The target, 2,3,4,5-tetrahydropyridine-2,6-dicarboxylate N-acetyltransferase from Planctomycetota, is represented by this sequence: MDGPVYPKLGRGVYIAPTAYVAGHVTLGDECTVMHQVVIRGDVSRIVIGARVNVQDGTIVHTKTGVDMAIADDVGIGHRAVVHCLRVGPHSLIGIGSIVLDDAVIGRDCIVAAGAVVPPGMQVPDGRVVAGVPARVVRDVRETDREYITFVIENYRRLNREHVAGKFPNAAPGG

The starting design is a minibinder of 67 residues: SKGFTEEEVREILQEFIDAGMDRLDAIMSAFEKLITDFSGLDDATLRAQFALIRRIARELFPNEDDN

Here is the predicted structure of the unmutated complex.
């Protein structure tokens, strides 16, 4: 139909050289996309808010005809699969977790490492979910909220350092 | 019910260091292990545990600072 489609990037976005970010994708200000991440907006639109960190090896995609939204201040741990409808603000998707089609993660949530959030699961605001299949295991506490902020602030620092070129890839001589 | 002892936190973080993790990843992995292994901690205990993890991580990662 038309020419190539490029993602729209906010200010201060870091995208690692080995990441693939393509299609109908919006990344808000100060997002950090680490190595070997795939964010593929080729079958639907993916809108990602500000100060989101997408850690190494994570895949963000959704099914045909279902636009996905990831709100501000979300951390997405290494090698996660985010293939859902929505992730609410100030939430953490744990290392190696999987969030499946039509699932909704509320605000101030933690998806524990290794959890599999089944299709269509509605996680209310302020919950910790864990397991395979994931279940609500408790409410978040103030310390959990502080932990989420800690992760977000540390990735904002790492973003600035990577944008400044502090960590160039190794370049073997030959 | 009280979470990890100081010695347990040192052992956990040392294992993560030996596996090649940096300080931030080690802290995140330790906290996620805490909330997985101990689902019933009250907020005061959880806060003390998070502070303990961060303090020992700072001790075990020399020449790093301020998180």
């Amino acid at each position: 139909m038309d020419g190539p489609v490029y993602p729209k990037l906010g200010r201060g976005v870091y995208i690692a050289p080995t990441a693939y970010v393509a299609g109908h994708v919006t990344l808000g200000d100060e997002c950090t996309v680490m190595h070997q991440v795939v964010i593929r907006g080729d079958v639907s639109r993916i809108v990602i808010g500000a100060r989101v960190n997408v850690q190494d090896g994570t895949i963000v995609h959704t099914k045909t005809g279902v636009d996905m939204a990831i709100a501000d201040d979300v951390g997405i741990g290494h090698r996660a699969v985010v293939h859902c409808l929505r992730v609410g603000p100030h939430s953490l998707i744990g290392i190696g977790s999987i969030v499946l089609d039509d699932a909704v993660i509320g605000r101030d949530c933690i998806v524990a490492a290794g959890a599999v959030v089944p299709p269509g699961m509605q996680v209310p605001d302020g919950r910790v979910v864990a397991g395979v299949p994931a279940r609500v295991v408790r409410d978040v506490r103030e310390t959990d909220r502080e932990y989420i902020t800690f992760v977000i602030e540390n990735y904002r620092r790492l973003n600035r350092e990577h944008v400044a070129g502090k960590f160039p890839n190794a370049a073997p001589g030959g | 019910s009280k979470g990890f002892t100081e010695e347990e936190v040192r052992e956990i973080l040392q294992e993560f260091i030996d596996a090649g993790m940096d300080r931030l990843d080690a802290i995140m992995s330790a906290f996620e292990k805490l909330i997985t292994d101990f689902s019933g901690l009250d907020d005061a205990t959880l806060r003390a545990q998070f502070a303990l993890i961060r303090r020992i991580a700072r001790e075990l990662f020399p020449n790093e600072d301020d998180n």

The site combines a helical stretch of the target, which carries Thr143, Asp144, Glu146, Tyr147 and Phe150, with nearby loops bearing His78, Ala113 and Arg141 and strands bearing Ile110 and Arg138. The binder meets it mainly through its second and third helices. All structures and effects described here are model predictions, untested by experiment. Each candidate is compared with the parent sequence, meaning the best design up to that point.

Q: Ile35, on the binder's second helix, only grazes target Ile110, Arg138 and Asp144. What does I35E do?

A: It is expected to reduce affinity sharply, and the parent sequence stays. The candidate has no reliable bound pose, so its contacts cannot be read. Glutamate could pair with Arg138, but repulsion from Asp144 or the cost of shedding water may outweigh that.

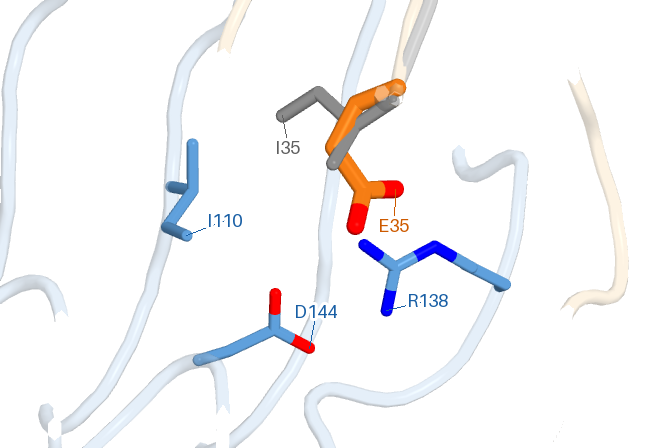
I35E overlaid on the parent pose, with the old side chain gray, the new one orange, and target Ile110, Arg138 and Asp144 blue. Dashes in these pictures mark polar contacts in a single prediction; the description keeps to bonds found in a majority of the models.

Q: Arg47, on the binder's third helix, rests against target Thr143 and forms a salt bridge with Glu146. How does R47K fare?

A: The swap is predicted to be severely damaging and is dropped. No dependable complex emerges. Lysine keeps the positive charge, which suggests that arginine's reach or its broad hydrogen-bonding tip also matters.

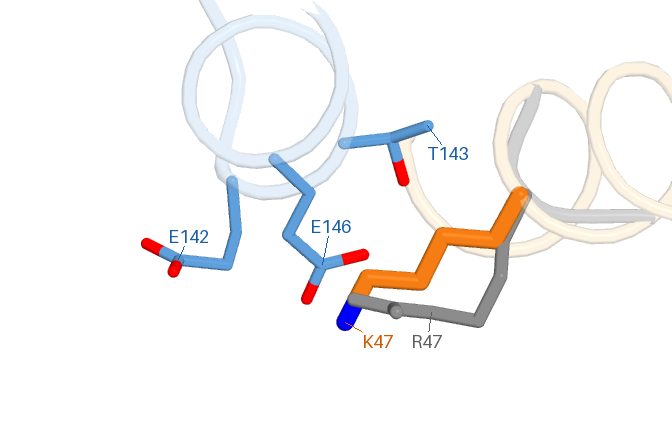
R47K overlaid on the parent pose, beside target Glu142, Thr143 and Glu146.

Q: Binder Ile35 still sits at the edge of target Ile110, Arg138 and Asp144. What follows from I35W?

A: This candidate is expected to reduce affinity greatly, so isoleucine stays. Its placement on the target is uncertain, and the indole ring may be too bulky. Taken with the glutamate result, this suggests a position suited to a modest nonpolar side chain, despite its light contacts.

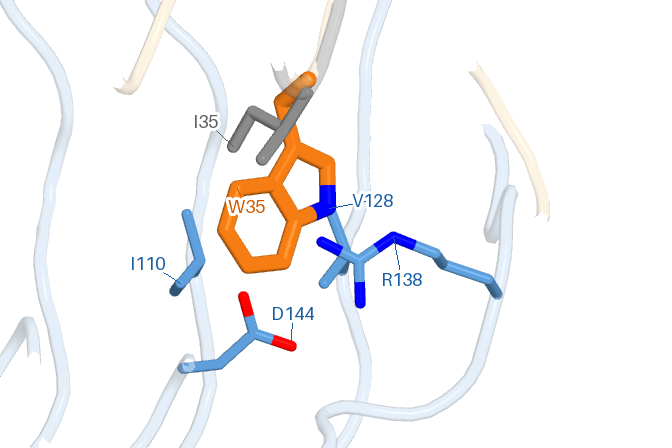
I35W overlaid on the parent pose, among target Ile110, Val128, Arg138 and Asp144.

Q: Asp25, on the binder's second helix, lies against target His78 and hydrogen-bonds to it. What is the effect of D25E?

A: It is predicted to be highly damaging and is not kept. The model finds no convincing pose. The charge is unchanged, so the extra methylene may carry the carboxylate past the spot where it can meet His78.

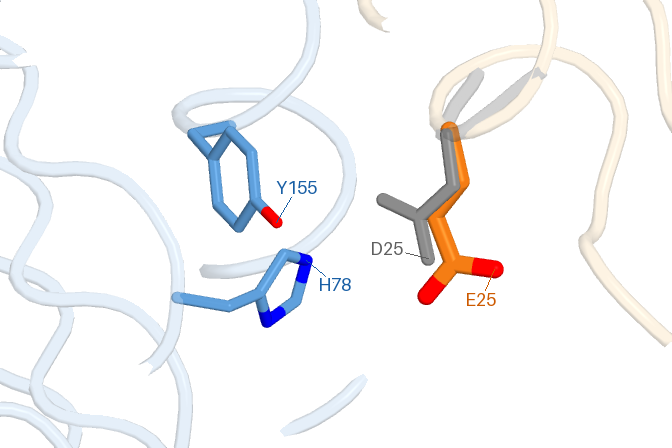
D25E overlaid on the parent pose, with target His78 and Tyr155.

Q: What about R47S, at the binder arginine that touches target Thr143 and pairs with Glu146?

A: Serine is expected to reduce affinity steeply, and the parent sequence stands. There are no trustworthy new contacts to inspect. A short, neutral side chain probably can neither reach Glu146 nor cover Thr143.

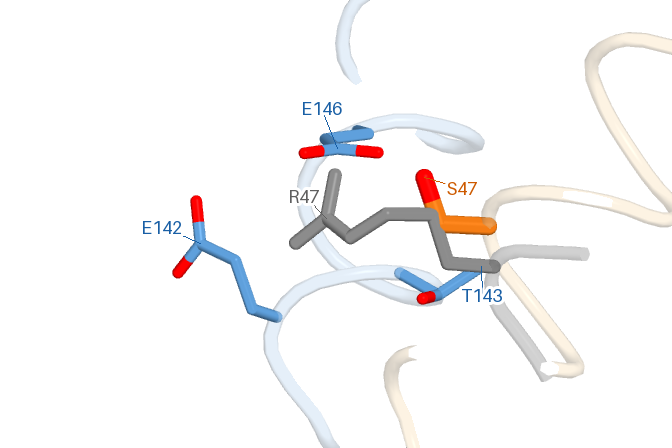
R47S, shown with target Glu142, Thr143 and Glu146.

Q: Leu24, on the binder's second helix, nestles against target Phe150, Asn154 and Tyr155. How does L24I compare?

A: The change is predicted to be very damaging, so leucine remains. The binding arrangement becomes unclear. Isoleucine has the same atoms but branches closer to the backbone, which may spoil the fit against the aromatic rings and suit the helix less well.

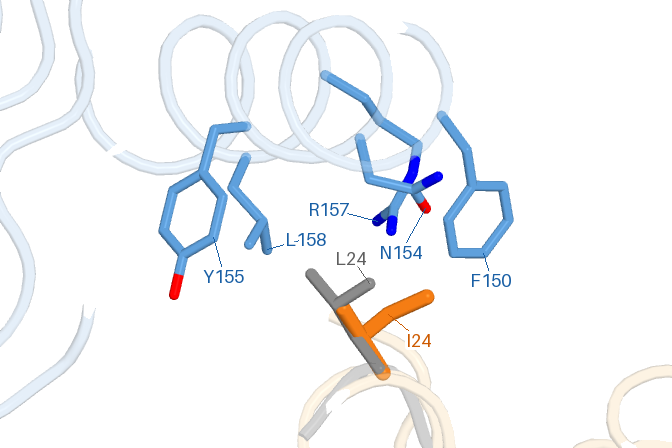
L24I overlaid on the parent pose, near target Phe150, Asn154 and Tyr155.

Q: Arg54, on the binder's third helix, leans on target Phe150. What happens with R54P?

A: The candidate is set aside, as it is expected to reduce affinity by a wide margin. It yields no credible pose. Proline lacks the backbone NH that a helix uses for hydrogen bonding, so it may distort the helix as well as giving up the Phe150 contact.

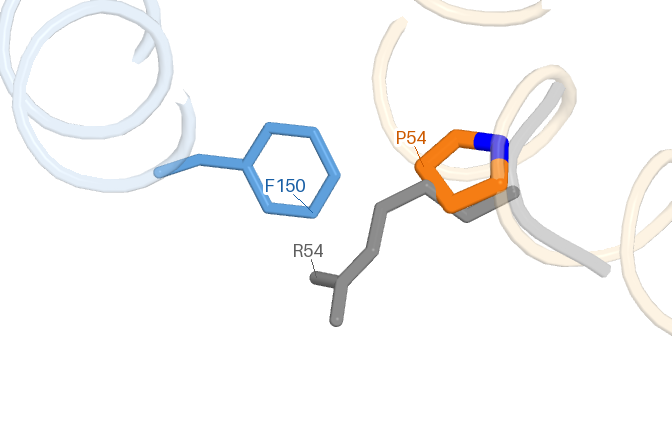
R54P overlaid on the parent pose, next to target Phe150.

Q: Asp43, on the binder's third helix, touches target Arg141 and hydrogen-bonds to the Thr143 side chain and the backbone of Glu142 and Thr143. What does D43K bring?

A: A strongly damaging effect is predicted, and aspartate is retained. The complex is left unresolved. Aspartate probably caps the start of the target helix, where free backbone NH groups welcome a negative acceptor. Lysine cannot play that part and may also be repelled by Arg141.

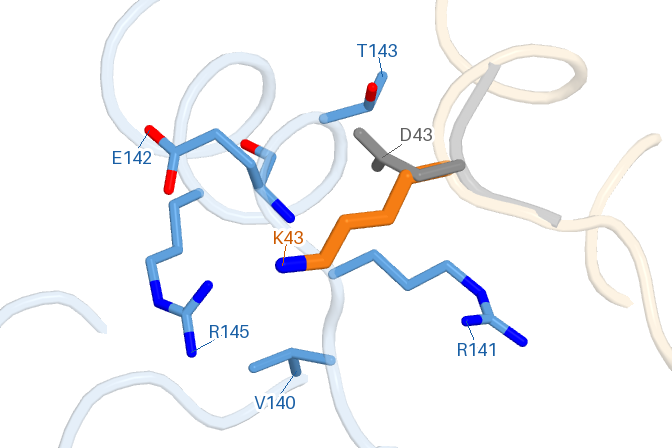
D43K overlaid on the parent pose, by target Arg141, Glu142, Thr143 and Arg145.

Q: Phe50, on the binder's third helix, presses against target Thr143, Tyr147 and Phe150. Where does F50G lead?

A: It is expected to reduce affinity drastically and is discarded. No well-defined pose remains. Removing the ring likely leaves a hollow against the target's aromatic patch, and glycine may also loosen the binder helix.

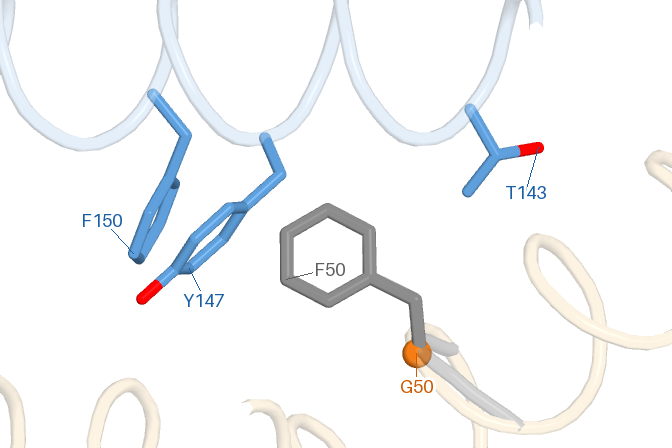
F50G overlaid on the parent pose, facing target Thr143, Tyr147 and Phe150.

Q: Glu32, on the binder's second helix, sits against target Ala113. What comes of E32K?

A: Reversing the charge is predicted to be badly damaging, leaving the parent sequence as it is. The model cannot place this candidate reliably. A long, positive side chain may fit poorly against the loop around Ala113, though the contacts do not settle the cause.

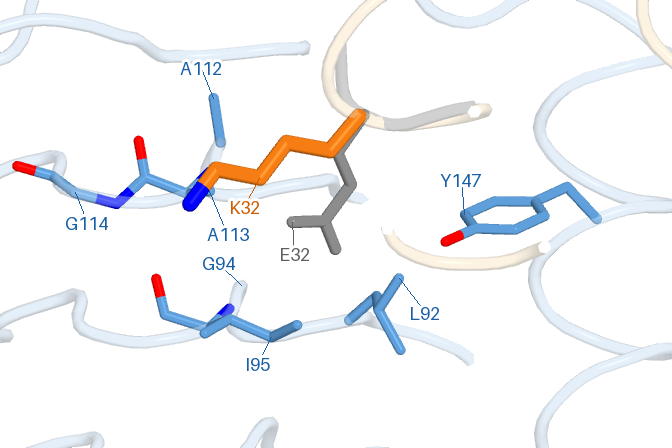
E32K overlaid on the parent pose, near target Ile95, Ala112, Ala113 and Tyr147.

Q: Starting from the same contact between binder Glu32 and target Ala113, what comes of E32D?

A: This swap is expected to enhance affinity, and the candidate becomes the parent sequence. Asp32 keeps the contact with Ala113 and adds a hydrogen bond to its backbone. The shorter side chain appears to put an acceptor at a suitable distance, which glutamate may overshoot and lysine cannot supply.

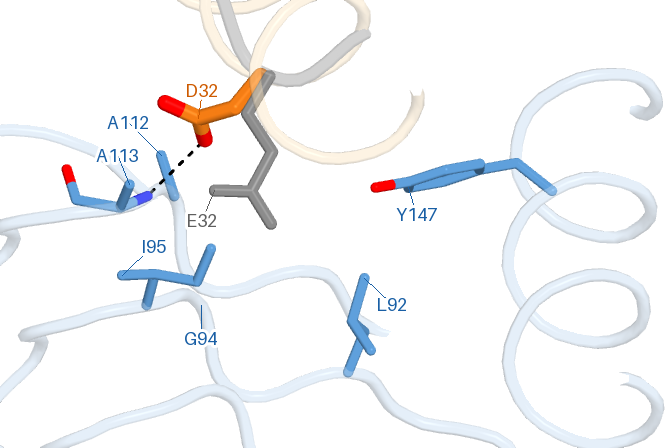
E32D, shown with target Ile95, Ala112, Ala113 and Tyr147.

Q: Phe31, on the binder's second helix, lies against target Tyr147. How does F31L turn out?

A: Leucine is predicted to be severely damaging and is not carried forward. Its contacts are unknown because the pose is uncertain. Being hydrophobic seems insufficient here, and Tyr147 may need the broad, flat surface of a ring as its partner.

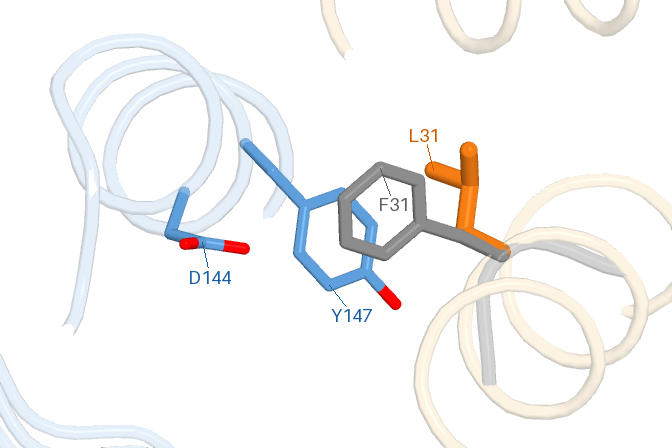
F31L overlaid on the parent pose, beside target Asp144 and Tyr147.

Q: Asp42, in the binder loop before the third helix, just brushes target Arg141. What does D42Q do?

A: It is predicted to be tolerated, with about the same result as the parent sequence, which stays. Gln42 makes similarly faint contact with Arg141. The negative charge at this position apparently contributes little, despite the nearby arginine.

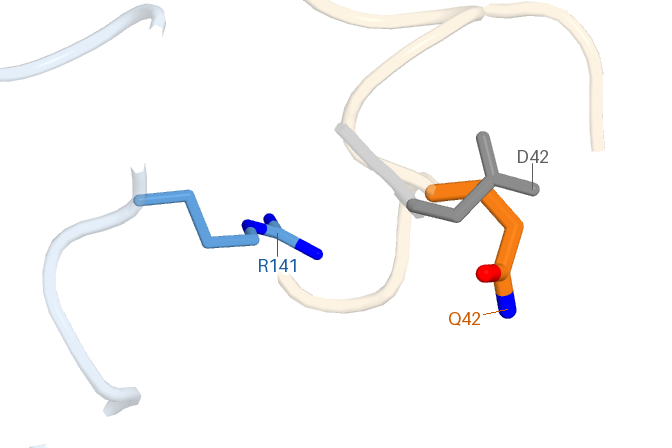
D42Q, shown with target Arg141.

Q: In the current parent sequence, binder Arg47 forms a salt bridge with target Glu146. What is the effect of R47Y?

A: Tyrosine is expected to reduce affinity markedly, so arginine stays. No reliable pose is found. A neutral ring cannot make the salt bridge, and the lysine, serine and tyrosine results together suggest that both the charge and the shape of arginine count.

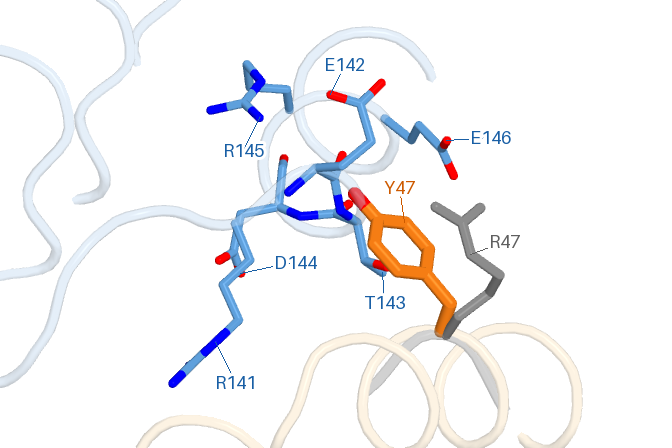
R47Y overlaid on the parent pose, near target Glu142, Thr143 and Glu146.

Q: Ser39, in the loop after the binder's second helix, skims target Val137 and Arg138. How does S39P fare?

A: The swap is predicted to be advantageous and joins E32D in the parent sequence. Pro39 touches the same residues just as lightly, so the contacts do not explain the gain. One possibility is that proline stiffens the loop in a shape suited to binding.

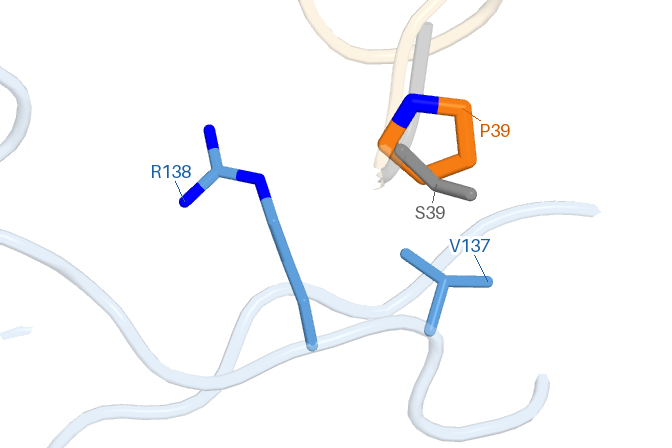
S39P, shown with target Val137 and Arg138.

Q: Binder Phe31 still rests on target Tyr147. What happens with F31Y?

A: The added hydroxyl is expected to enhance affinity, and this candidate takes over as the parent sequence. Tyr31 stays against Tyr147 and gains a hydrogen bond to target Asp144. Unlike leucine, it preserves the ring while reaching a polar partner, which probably accounts for the benefit.

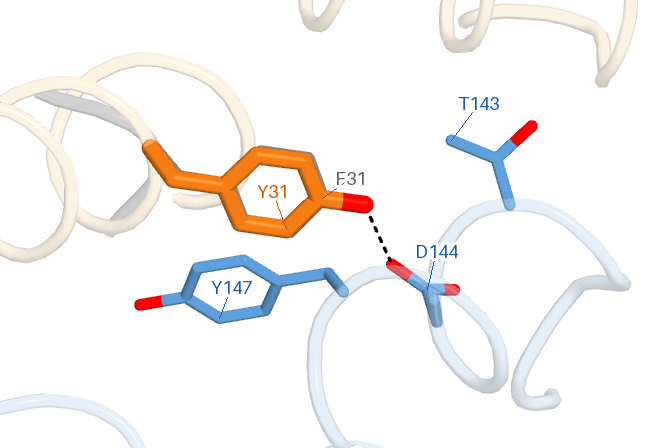
F31Y, shown with target Thr143, Asp144 and Tyr147.

Q: Ser29, on the binder's second helix, makes only glancing contact with target Ile95. What follows from S29L?

A: Leucine is predicted to be tolerated but brings no clear gain, and it is not adopted. Leu29 settles against Ile95. Elsewhere, binder Asp32 gains contact with target Ala112, and binder Ile35 fits more closely against target Ile110 and Arg138. The contacts do not explain why this extra packing leaves the result about level.

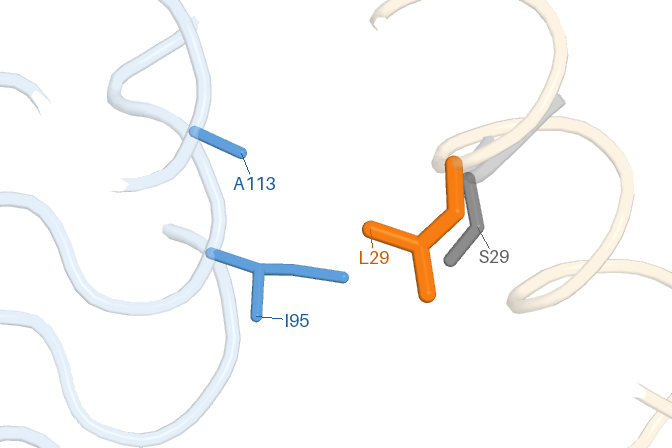
S29L, shown with target Ile95 and Ala113.

The best design overall is F31Y+E32D+S39P. It has a confidently modelled interface, and the combination is expected to enhance affinity greatly over the start. Its sequence is: SKGFTEEEVREILQEFIDAGMDRLDAIMSAYDKLITDFPGLDDATLRAQFALIRRIARELFPNEDDN

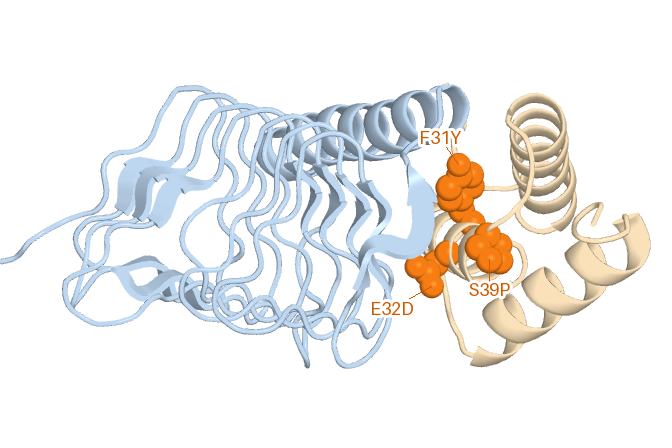
The whole final complex, with the target pale blue, the binder pale orange and the side chains of F31Y+E32D+S39P as orange spheres.

For this target, the predictions favor a binder that covers the helical face from Tyr147 to Tyr155 with well-fitted nonpolar and aromatic side chains. Binder Leu24, Ile27, Met28, Tyr31 and Phe50 do this, with Arg54 also lying against target Phe150. Position 24 does better with leucine than isoleucine, and position 31 does best with a ring that can also hydrogen-bond to target Asp144.

Around that patch, the predictions favor polar groups of a particular length. These are aspartate at binder position 25 for target His78, at 32 for the backbone of target Ala113, and at 43 for the start of the target helix, plus arginine at 47 for target Glu146. Backbone hydrogen bonds join binder Met28 to target Tyr147 and binder Leu41 to target Arg141. In the binder's connecting loop, proline is favored at 39, while position 42 accepts glutamine.

The predictions argue against reversing the binder's charge at 32 or 43, lengthening Asp25, replacing Arg47, removing the ring at 31 or 50, putting an acid or a bulky ring at 35, and placing proline in the helix at 54. They also suggest caution with swaps that look conservative, since side-chain length and shape appear to matter here even when charge and polarity are preserved.